Notes on a minibinder for a type VI secretion lipoprotein

A tyrosine sits on a helical stretch of the target, beside an aspartate and about a turn from two phenylalanines, with loops carrying charged and hydrophobic residues nearby. The target was a VC_A0113 family type VI secretion lipoprotein from Methylotuvimicrobium, possibly a single domain of it. Nothing was measured at the bench: all structures and binding effects here were computed.

Target sequence: MHGAYLGLNNQYKIMNKSNRIDLSRLNTQWRILLLSALLLNTTACSTKEEVIAPTPDPTILELKLKAGKLLNPDIEGRASPLVVRIYQFEAIDKFNTSDFFAIYDNDVALLGQDIIFRKELELQPDTNRNLSLESKPEARYLAIFAAFRNLDTAQWKASMKIVPNQTNKVTINFDQYTVTLKTKNAD

Starting binder, 64 residues: SELLREVDRFLAEVMARPSPEWSDEELDEMIARAEGLLEALEAAGIKIPGTLKAQYEWLRRRRA

Here is the predicted structure of the unmutated complex.
Amino acid sequence: MHGAYLGLNNQYKIMNKSNRIDLSRLNTQWRILLLSALLLNTTACSTKEEVIAPTPDPTILELKLKAGKLLNPDIEGRASPLVVRIYQFEAIDKFNTSDFFAIYDNDVALLGQDIIFRKELELQPDTNRNLSLESKPEARYLAIFAAFRNLDTAQWKASMKIVPNQTNKVTINFDQYTVTLKTKNAD
Amino acid sequence: SELLREVDRFLAEVMARPSPEWSDEELDEMIARAEGLLEALEAAGIKIPGTLKAQYEWLRRRRA
Repeated sequence: MHGAYLGLNNQYKIMNKSNRIDLSRLNTQWRILLLSALLLNTTACSTKEEVIAPTPDPTILELKLKAGKLLNPDIEGRASPLVVRIYQFEAIDKFNTSDFFAIYDNDVALLGQDIIFRKELELQPDTNRNLSLESKPEARYLAIFAAFRNLDTAQWKASMKIVPNQTNKVTINFDQYTVTLKTKNAD
Repeated sequence: SELLREVDRFLAEVMARPSPEWSDEELDEMIARAEGLLEALEAAGIKIPGTLKAQYEWLRRRRA
């Protein structure tokens, strides 16, 4: 029996006088061996070699906004509410170089190409707010704009780089005239 | 002083409503009000608040 013809035709037994297999003379052990060899060949392709590409960890901002008791005083020294905007930017240069009112009145037109996220809120004196935000991959900078009444003394903006693919824990302090950012070290 | 309270009220009013929502007439009115306050402060010998000056300069740039 030629192995070449047998290899071409698993079910397709070639019946030649010179190549005939007498199945009545084969014992059960040979039939089992042939079936086992065939089964081994048919199962060889079940190995899975897929490389599991790790999904990047999400970028999370855990923001604690802390407003002091003497927040944003009026001319009589009384604390007042503060309008705050939280931005996430791809590029920060325009935000850093723009005037207060240019941002306050015209931020979408001025900064729109850089804005990934924008949220406006009002803080009351002596309050705390917690926000948890998932950042898009394009978000490179966290920036805070605070609409303080007294611009002569105000530090009305602050920013930091966002560390991608991890949780960024940020405390944002608002006092009488100043917004500041404080981050925890990585650990 | 009462004049500085009027300045503070003006600035609070302007900041309560973003200027992109204003008509050209509203913008001109706000500019005129800011100019009136600047003139009154000068006549009274009162230091011009930096916030009022910054707002006025921004309104003028926007209008131009």

Each step made one or two swaps in the parent sequence, meaning the best binder so far, and was compared with it. Swapped residues always belong to the binder.

Step 1 changed Arg5 to Ile in helix 1 and Trp58 to Arg in helix 3. The starting design had no reliable placement on the target, so neither old residue had contacts to assign. The pair ranked higher and became the parent sequence. Arg58 now lay against the target's Phe101 and Tyr104 and formed a salt bridge with its Asp105, while Ile5 only grazed target Glu76. Arginine's long stem and charged tip plausibly suited aromatic rings next to an acid, though the two swaps shared the credit.

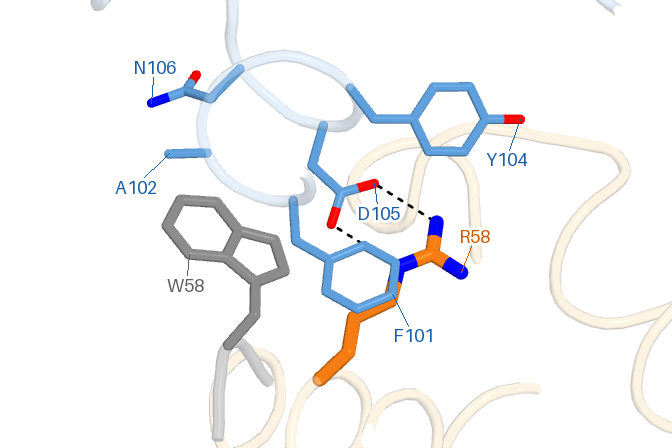
Trp58 to Arg near target Phe101, Tyr104 and Asp105, with the old side chain gray, the new one orange and target residues blue. Throughout, dashed lines are the polar contacts of just the one model drawn; only those that persist from model to model count as bonds in the text.

Step 2 combined Met15 to Phe in helix 1 with Pro18 to Ser in the following loop. Met15 had rested on target Phe100 and Tyr104, with a backbone hydrogen bond to Tyr104; Pro18 had brushed target Arg85, Tyr104 and Asp105. Predicted affinity decreased, and the binder could no longer be placed with confidence. A rigid ring may have fitted poorly, or the loop may have loosened without proline.

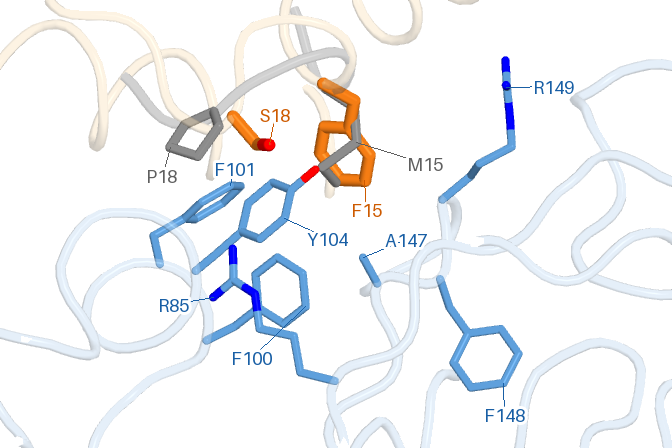
Met15 to Phe and Pro18 to Ser, with target Arg85, Phe100, Phe101 and Tyr104.

Step 3 changed Arg58 to Glu, at the residue that joined target Phe101, Tyr104 and Asp105. The predicted effect was strongly negative, and no dependable binding geometry remained. Glutamate would face Asp105 with a like charge, so this single swap supported the value of the salt bridge.

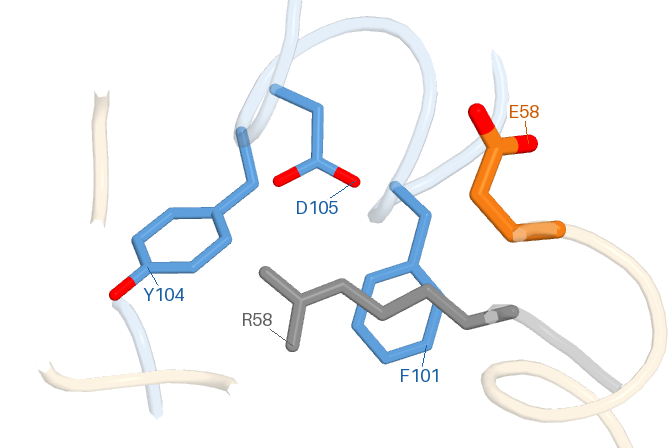
Arg58 to Glu beside target Phe101, Tyr104 and Asp105.

Step 4 took Asp8 to Glu in helix 1. Asp8 had made a salt bridge and a backbone hydrogen bond with target Arg149 and lain against target Asp74 and Ile75, despite sharing Asp74's charge. The variant ranked far lower, with its position on the target uncertain. Since the charge was unchanged, the extra length may have been the problem in this mixed patch.

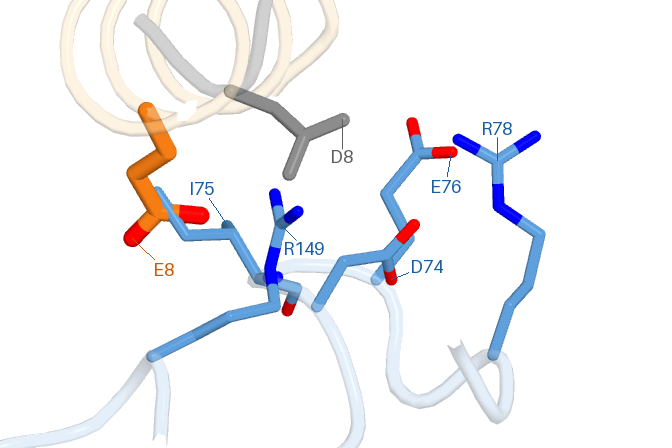
Asp8 to Glu, laid onto the parent's pose, near target Asp74, Ile75 and Arg149.

Step 5 changed Met15 to Lys, where methionine had nestled against target Phe100 and Tyr104. This was expected to hurt binding greatly, and the model settled on no clear arrangement. Lysine is similarly long and flexible, but its charge was probably costly among aromatic rings.

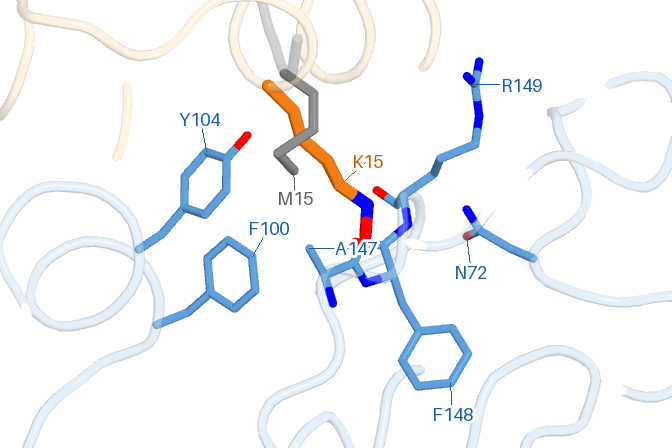
Met15 to Lys among target Phe100, Tyr104 and Phe148.

Step 6 paired Met15 to Val with Ser19 to Asn. Met15 had the same aromatic neighbours, and Ser19, in the loop, had hydrogen-bonded to target Asp105 through both backbone and side chain. The pair was far inferior by the score and lacked a trustworthy placement. Valine may have been too short to reach the rings, or asparagine unable to reproduce serine's bonds; the effects could not be separated.

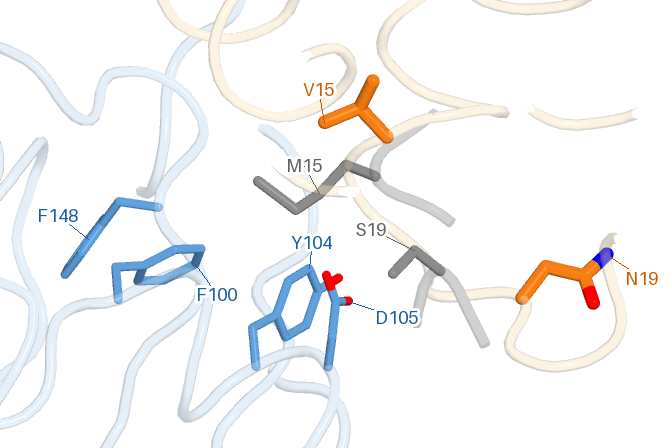
Met15 to Val and Ser19 to Asn, with target Phe100, Tyr104 and Asp105.

Step 7 changed Arg17 to Asn, at a loop residue that had only skimmed target Tyr104. Predicted affinity decreased sharply, and the binding geometry became uncertain. So faint a contact did not explain the loss; arginine may have helped shape the binder's own loop.

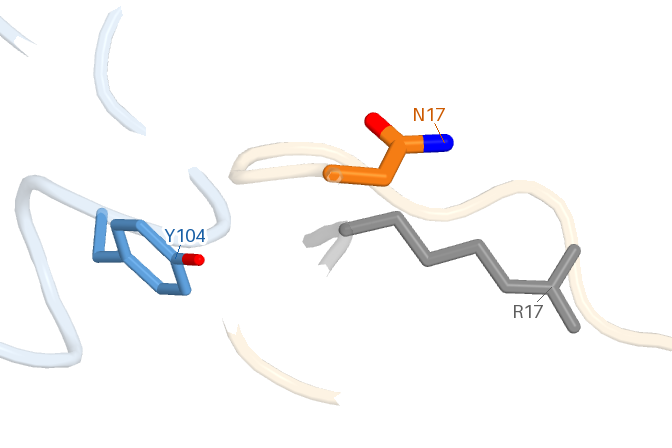
Arg17 to Asn near target Tyr104.

Step 8 took Glu26 to Thr in helix 2, where glutamate had made no lasting contact with the target. The variant ranked much lower and could not be docked reliably. Interface contacts offered no explanation, although threonine, being branched close to the backbone, is a poorer helix former and may have weakened the fold.

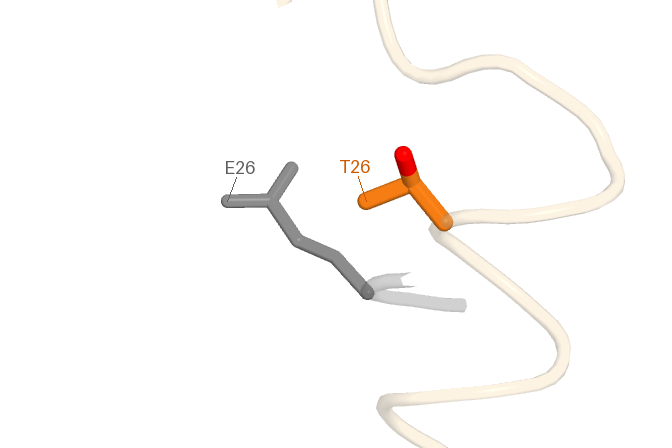
Glu26 to Thr, with no target residue close enough to be drawn.

Step 9 combined Arg17 to Trp with Ala54 to Phe in helix 3. The old residues had lightly touched target Tyr104 and Phe101, respectively. The predicted effect was heavily negative, with no credible placement. Two large rings might have crowded the interface, but asparagine had also fared badly at position 17, so losing the arginine could have been enough.

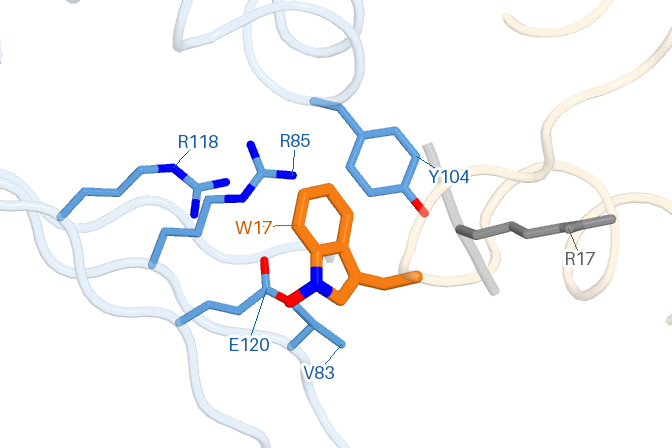
Arg17 to Trp, with target Val83, Arg85 and Tyr104.

Step 10 changed Asp8 to Tyr, replacing the acid that had paired with target Arg149 beside Asp74 and Ile75. The swap was expected to hurt badly, and the model lost its hold on where the binder sat. Tyrosine could not form the salt bridge and, like glutamate, may have been too large.

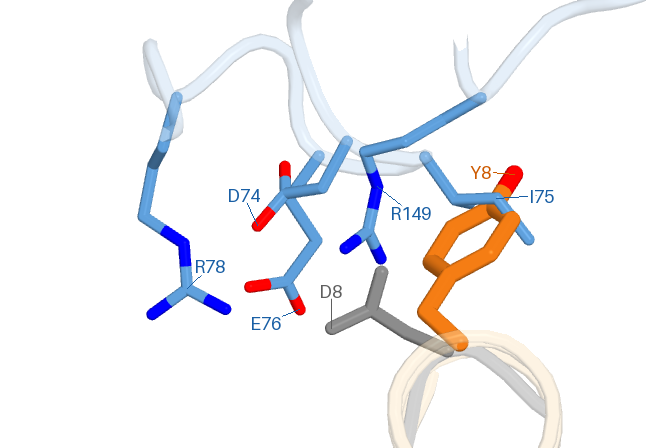
Asp8 to Tyr, laid onto the parent's pose, near target Asp74, Ile75 and Arg149.

Step 11 shortened Gln55 to Asn in helix 3, where glutamine had leaned on target Phe101. Predicted affinity increased, and the variant became the parent sequence. Asn55 still met Phe101. Elsewhere, binder Ser19 gained close contact with target Asp105, while Met15 stopped packing against Tyr104. The shorter amide may have let the binder settle differently, though these shifts did not clearly account for the gain.

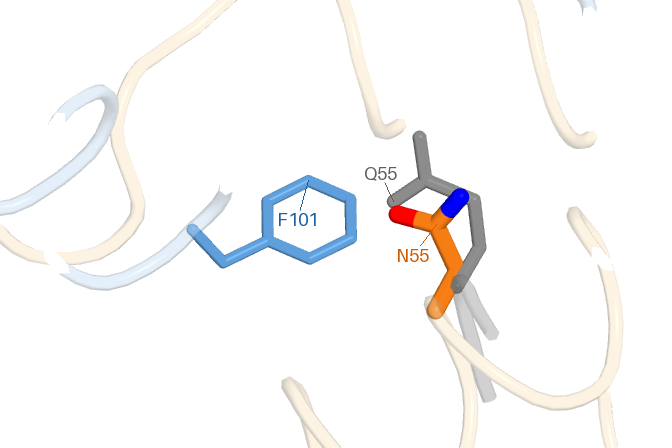
Gln55 to Asn against target Phe101.

Step 12 changed Gly50 to His and Thr51 to Glu at the start of helix 3. Gly50 had made a backbone hydrogen bond to target Asp152, and Thr51 had rested on target Leu151 while hydrogen-bonding to its backbone. The pair ranked far lower, leaving no convincing complex. Losing threonine's hydroxyl and adding an acid near Asp152 were plausible causes, but histidine may also have contributed.

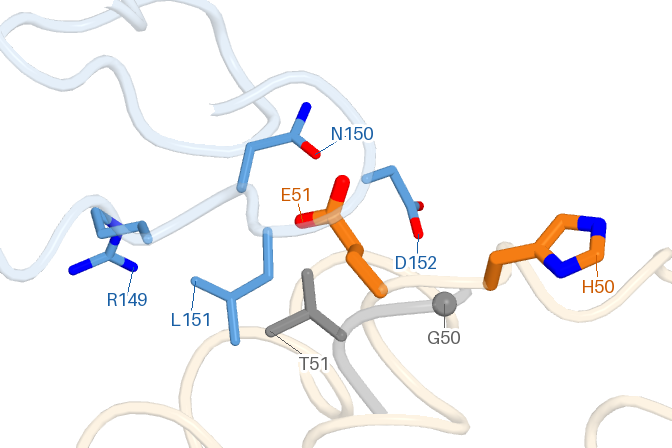
Gly50 to His and Thr51 to Glu, laid onto the parent's pose, by target Leu151 and Asp152.

Step 13 took Ala12 to Ser in helix 1, where alanine had just reached target Arg149. By the score it was greatly inferior, and its placement was unresolved. That marginal contact explained little; serine's weaker preference for helices was one possible cause.

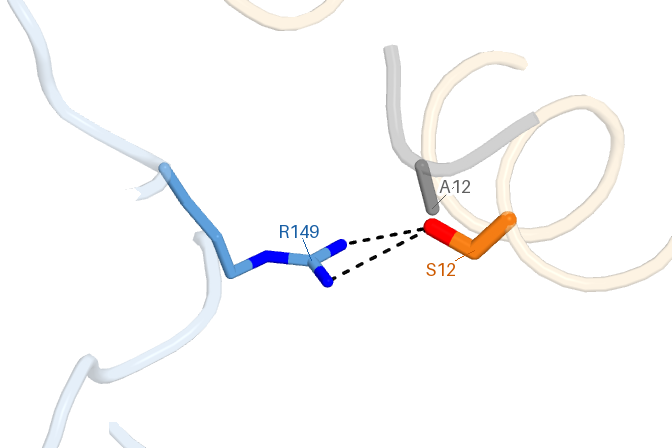
Ala12 to Ser near target Arg149.

Step 14 combined Asp8 to Gln with Gly50 to Lys. Asp8 had paired with target Arg149 and touched Ile75, close to Asp74; Gly50 had bonded to target Asp152 through its backbone. Predicted affinity decreased. Gln8 kept the Ile75 contact but lost the salt bridge, while Lys50 kept the backbone bond and also lay against Asp152. Binder Thr51 gained a backbone bond to Asp152 and Ala54 met target Phe101, but the loop's Ser19 and Pro20 lost contacts with target Asp105. The losses apparently outweighed the gains, without either swap being singled out.

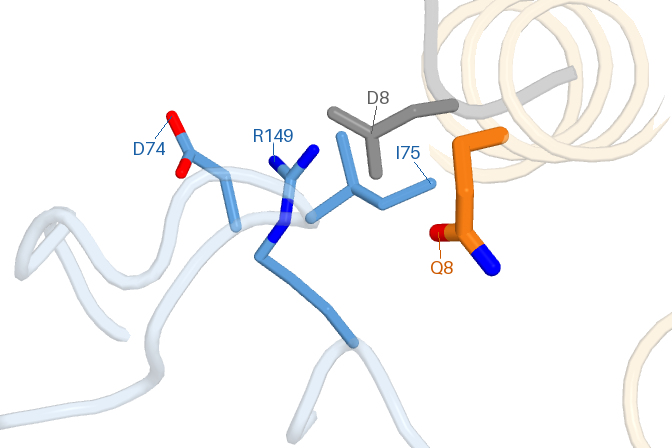
Asp8 to Gln among target Asp74, Ile75 and Arg149.

Step 15 changed Gly50 to Glu, at the backbone link to target Asp152. The predicted effect was severely negative, and the binder had no well-defined seat. Lysine had fitted here in a defined complex, so repulsion from Asp152 seemed a likelier reason than bulk alone.

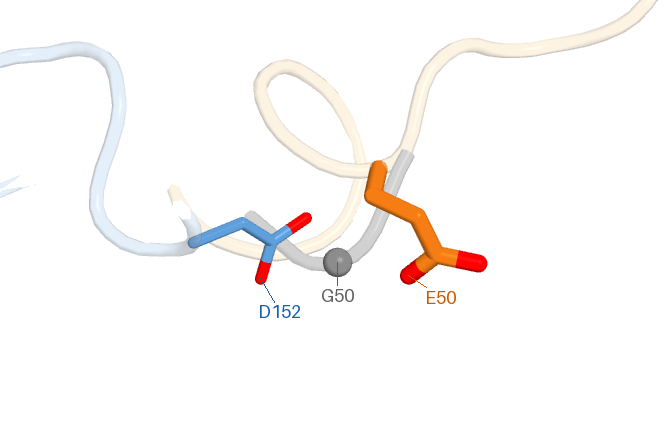
Gly50 to Glu beside target Asp152.

Step 16 took Asp8 to Thr, again altering the partner of target Arg149 and Ile75. The variant ranked lower. Thr8 lay against target Asp74 and binder Val7 picked up Ile75, but the salt bridge was gone. Relieving the like charges near Asp74 apparently did not repay that loss. Across the variants tried, aspartate's combination of short reach and negative charge seemed to matter.

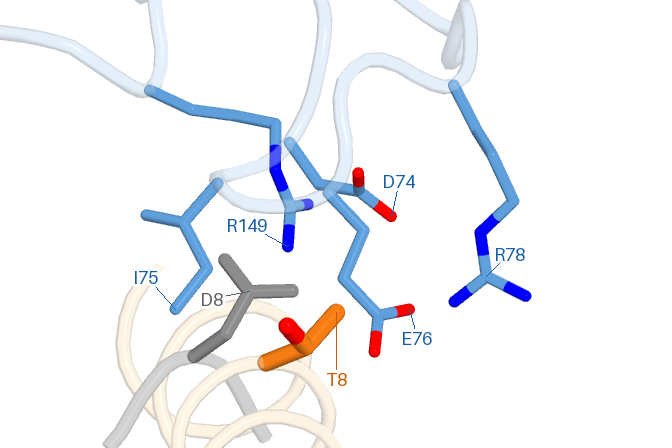
Asp8 to Thr near target Asp74, Ile75 and Arg149.

Step 17 changed Met30 to Phe in helix 2, where methionine had no persistent target contact. Predicted affinity increased greatly, and the swap was kept. Phe30 did not engage the target either, and binder Arg58 lost its packing against target Tyr104. The contacts did not explain the gain; the ring may have firmed up the packing among the binder's own helices.

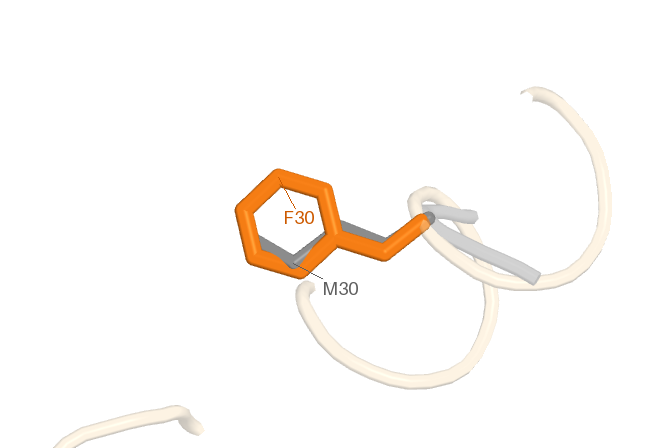
Met30 to Phe, with no target residue near enough to be drawn.

The step 17 design was the best overall. It carried Arg5 to Ile, Met30 to Phe, Gln55 to Asn and Trp58 to Arg, ranked far higher than the start, and had a confidently predicted interface.

Final binder: SELLIEVDRFLAEVMARPSPEWSDEELDEFIARAEGLLEALEAAGIKIPGTLKANYERLRRRRA

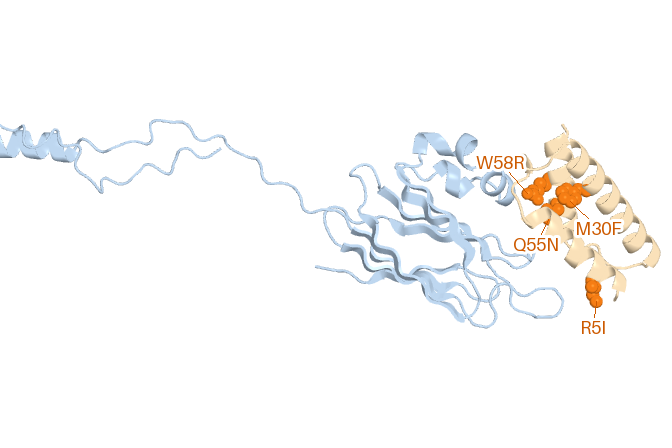
The whole final complex, with the target pale blue, the binder pale orange and side chains that differ from the start as orange spheres.

The predictions favored a binder that covered the target's aromatic patch and paired with the charges around it. Flexible, uncharged Met15 ended up against target Phe100, Phe101 and Leu151, with a backbone bond to Tyr104, on which Pro18 rested. Target Phe101 also took the short amide of Asn55 and the stem of Arg58. Target Asp105 was served by the positive charge of Arg58, the hydrogen bonds of Ser19 and contact from Pro20. Target Arg149 favored a short acid, Asp8, which also touched Ile75. At the start of helix 3, Gly50 offered its backbone to target Asp152, and Thr51 gave a small hydroxyl-bearing side chain to Leu151.

The predictions disfavored acids at binder positions 50 and 58, which faced target aspartates, a charge at 15, and longer or neutral residues at 8. They also favored keeping Ala12, Arg17 and Glu26 and placing phenylalanine at 30, positions with little or no target contact that may have mattered through the binder's own fold.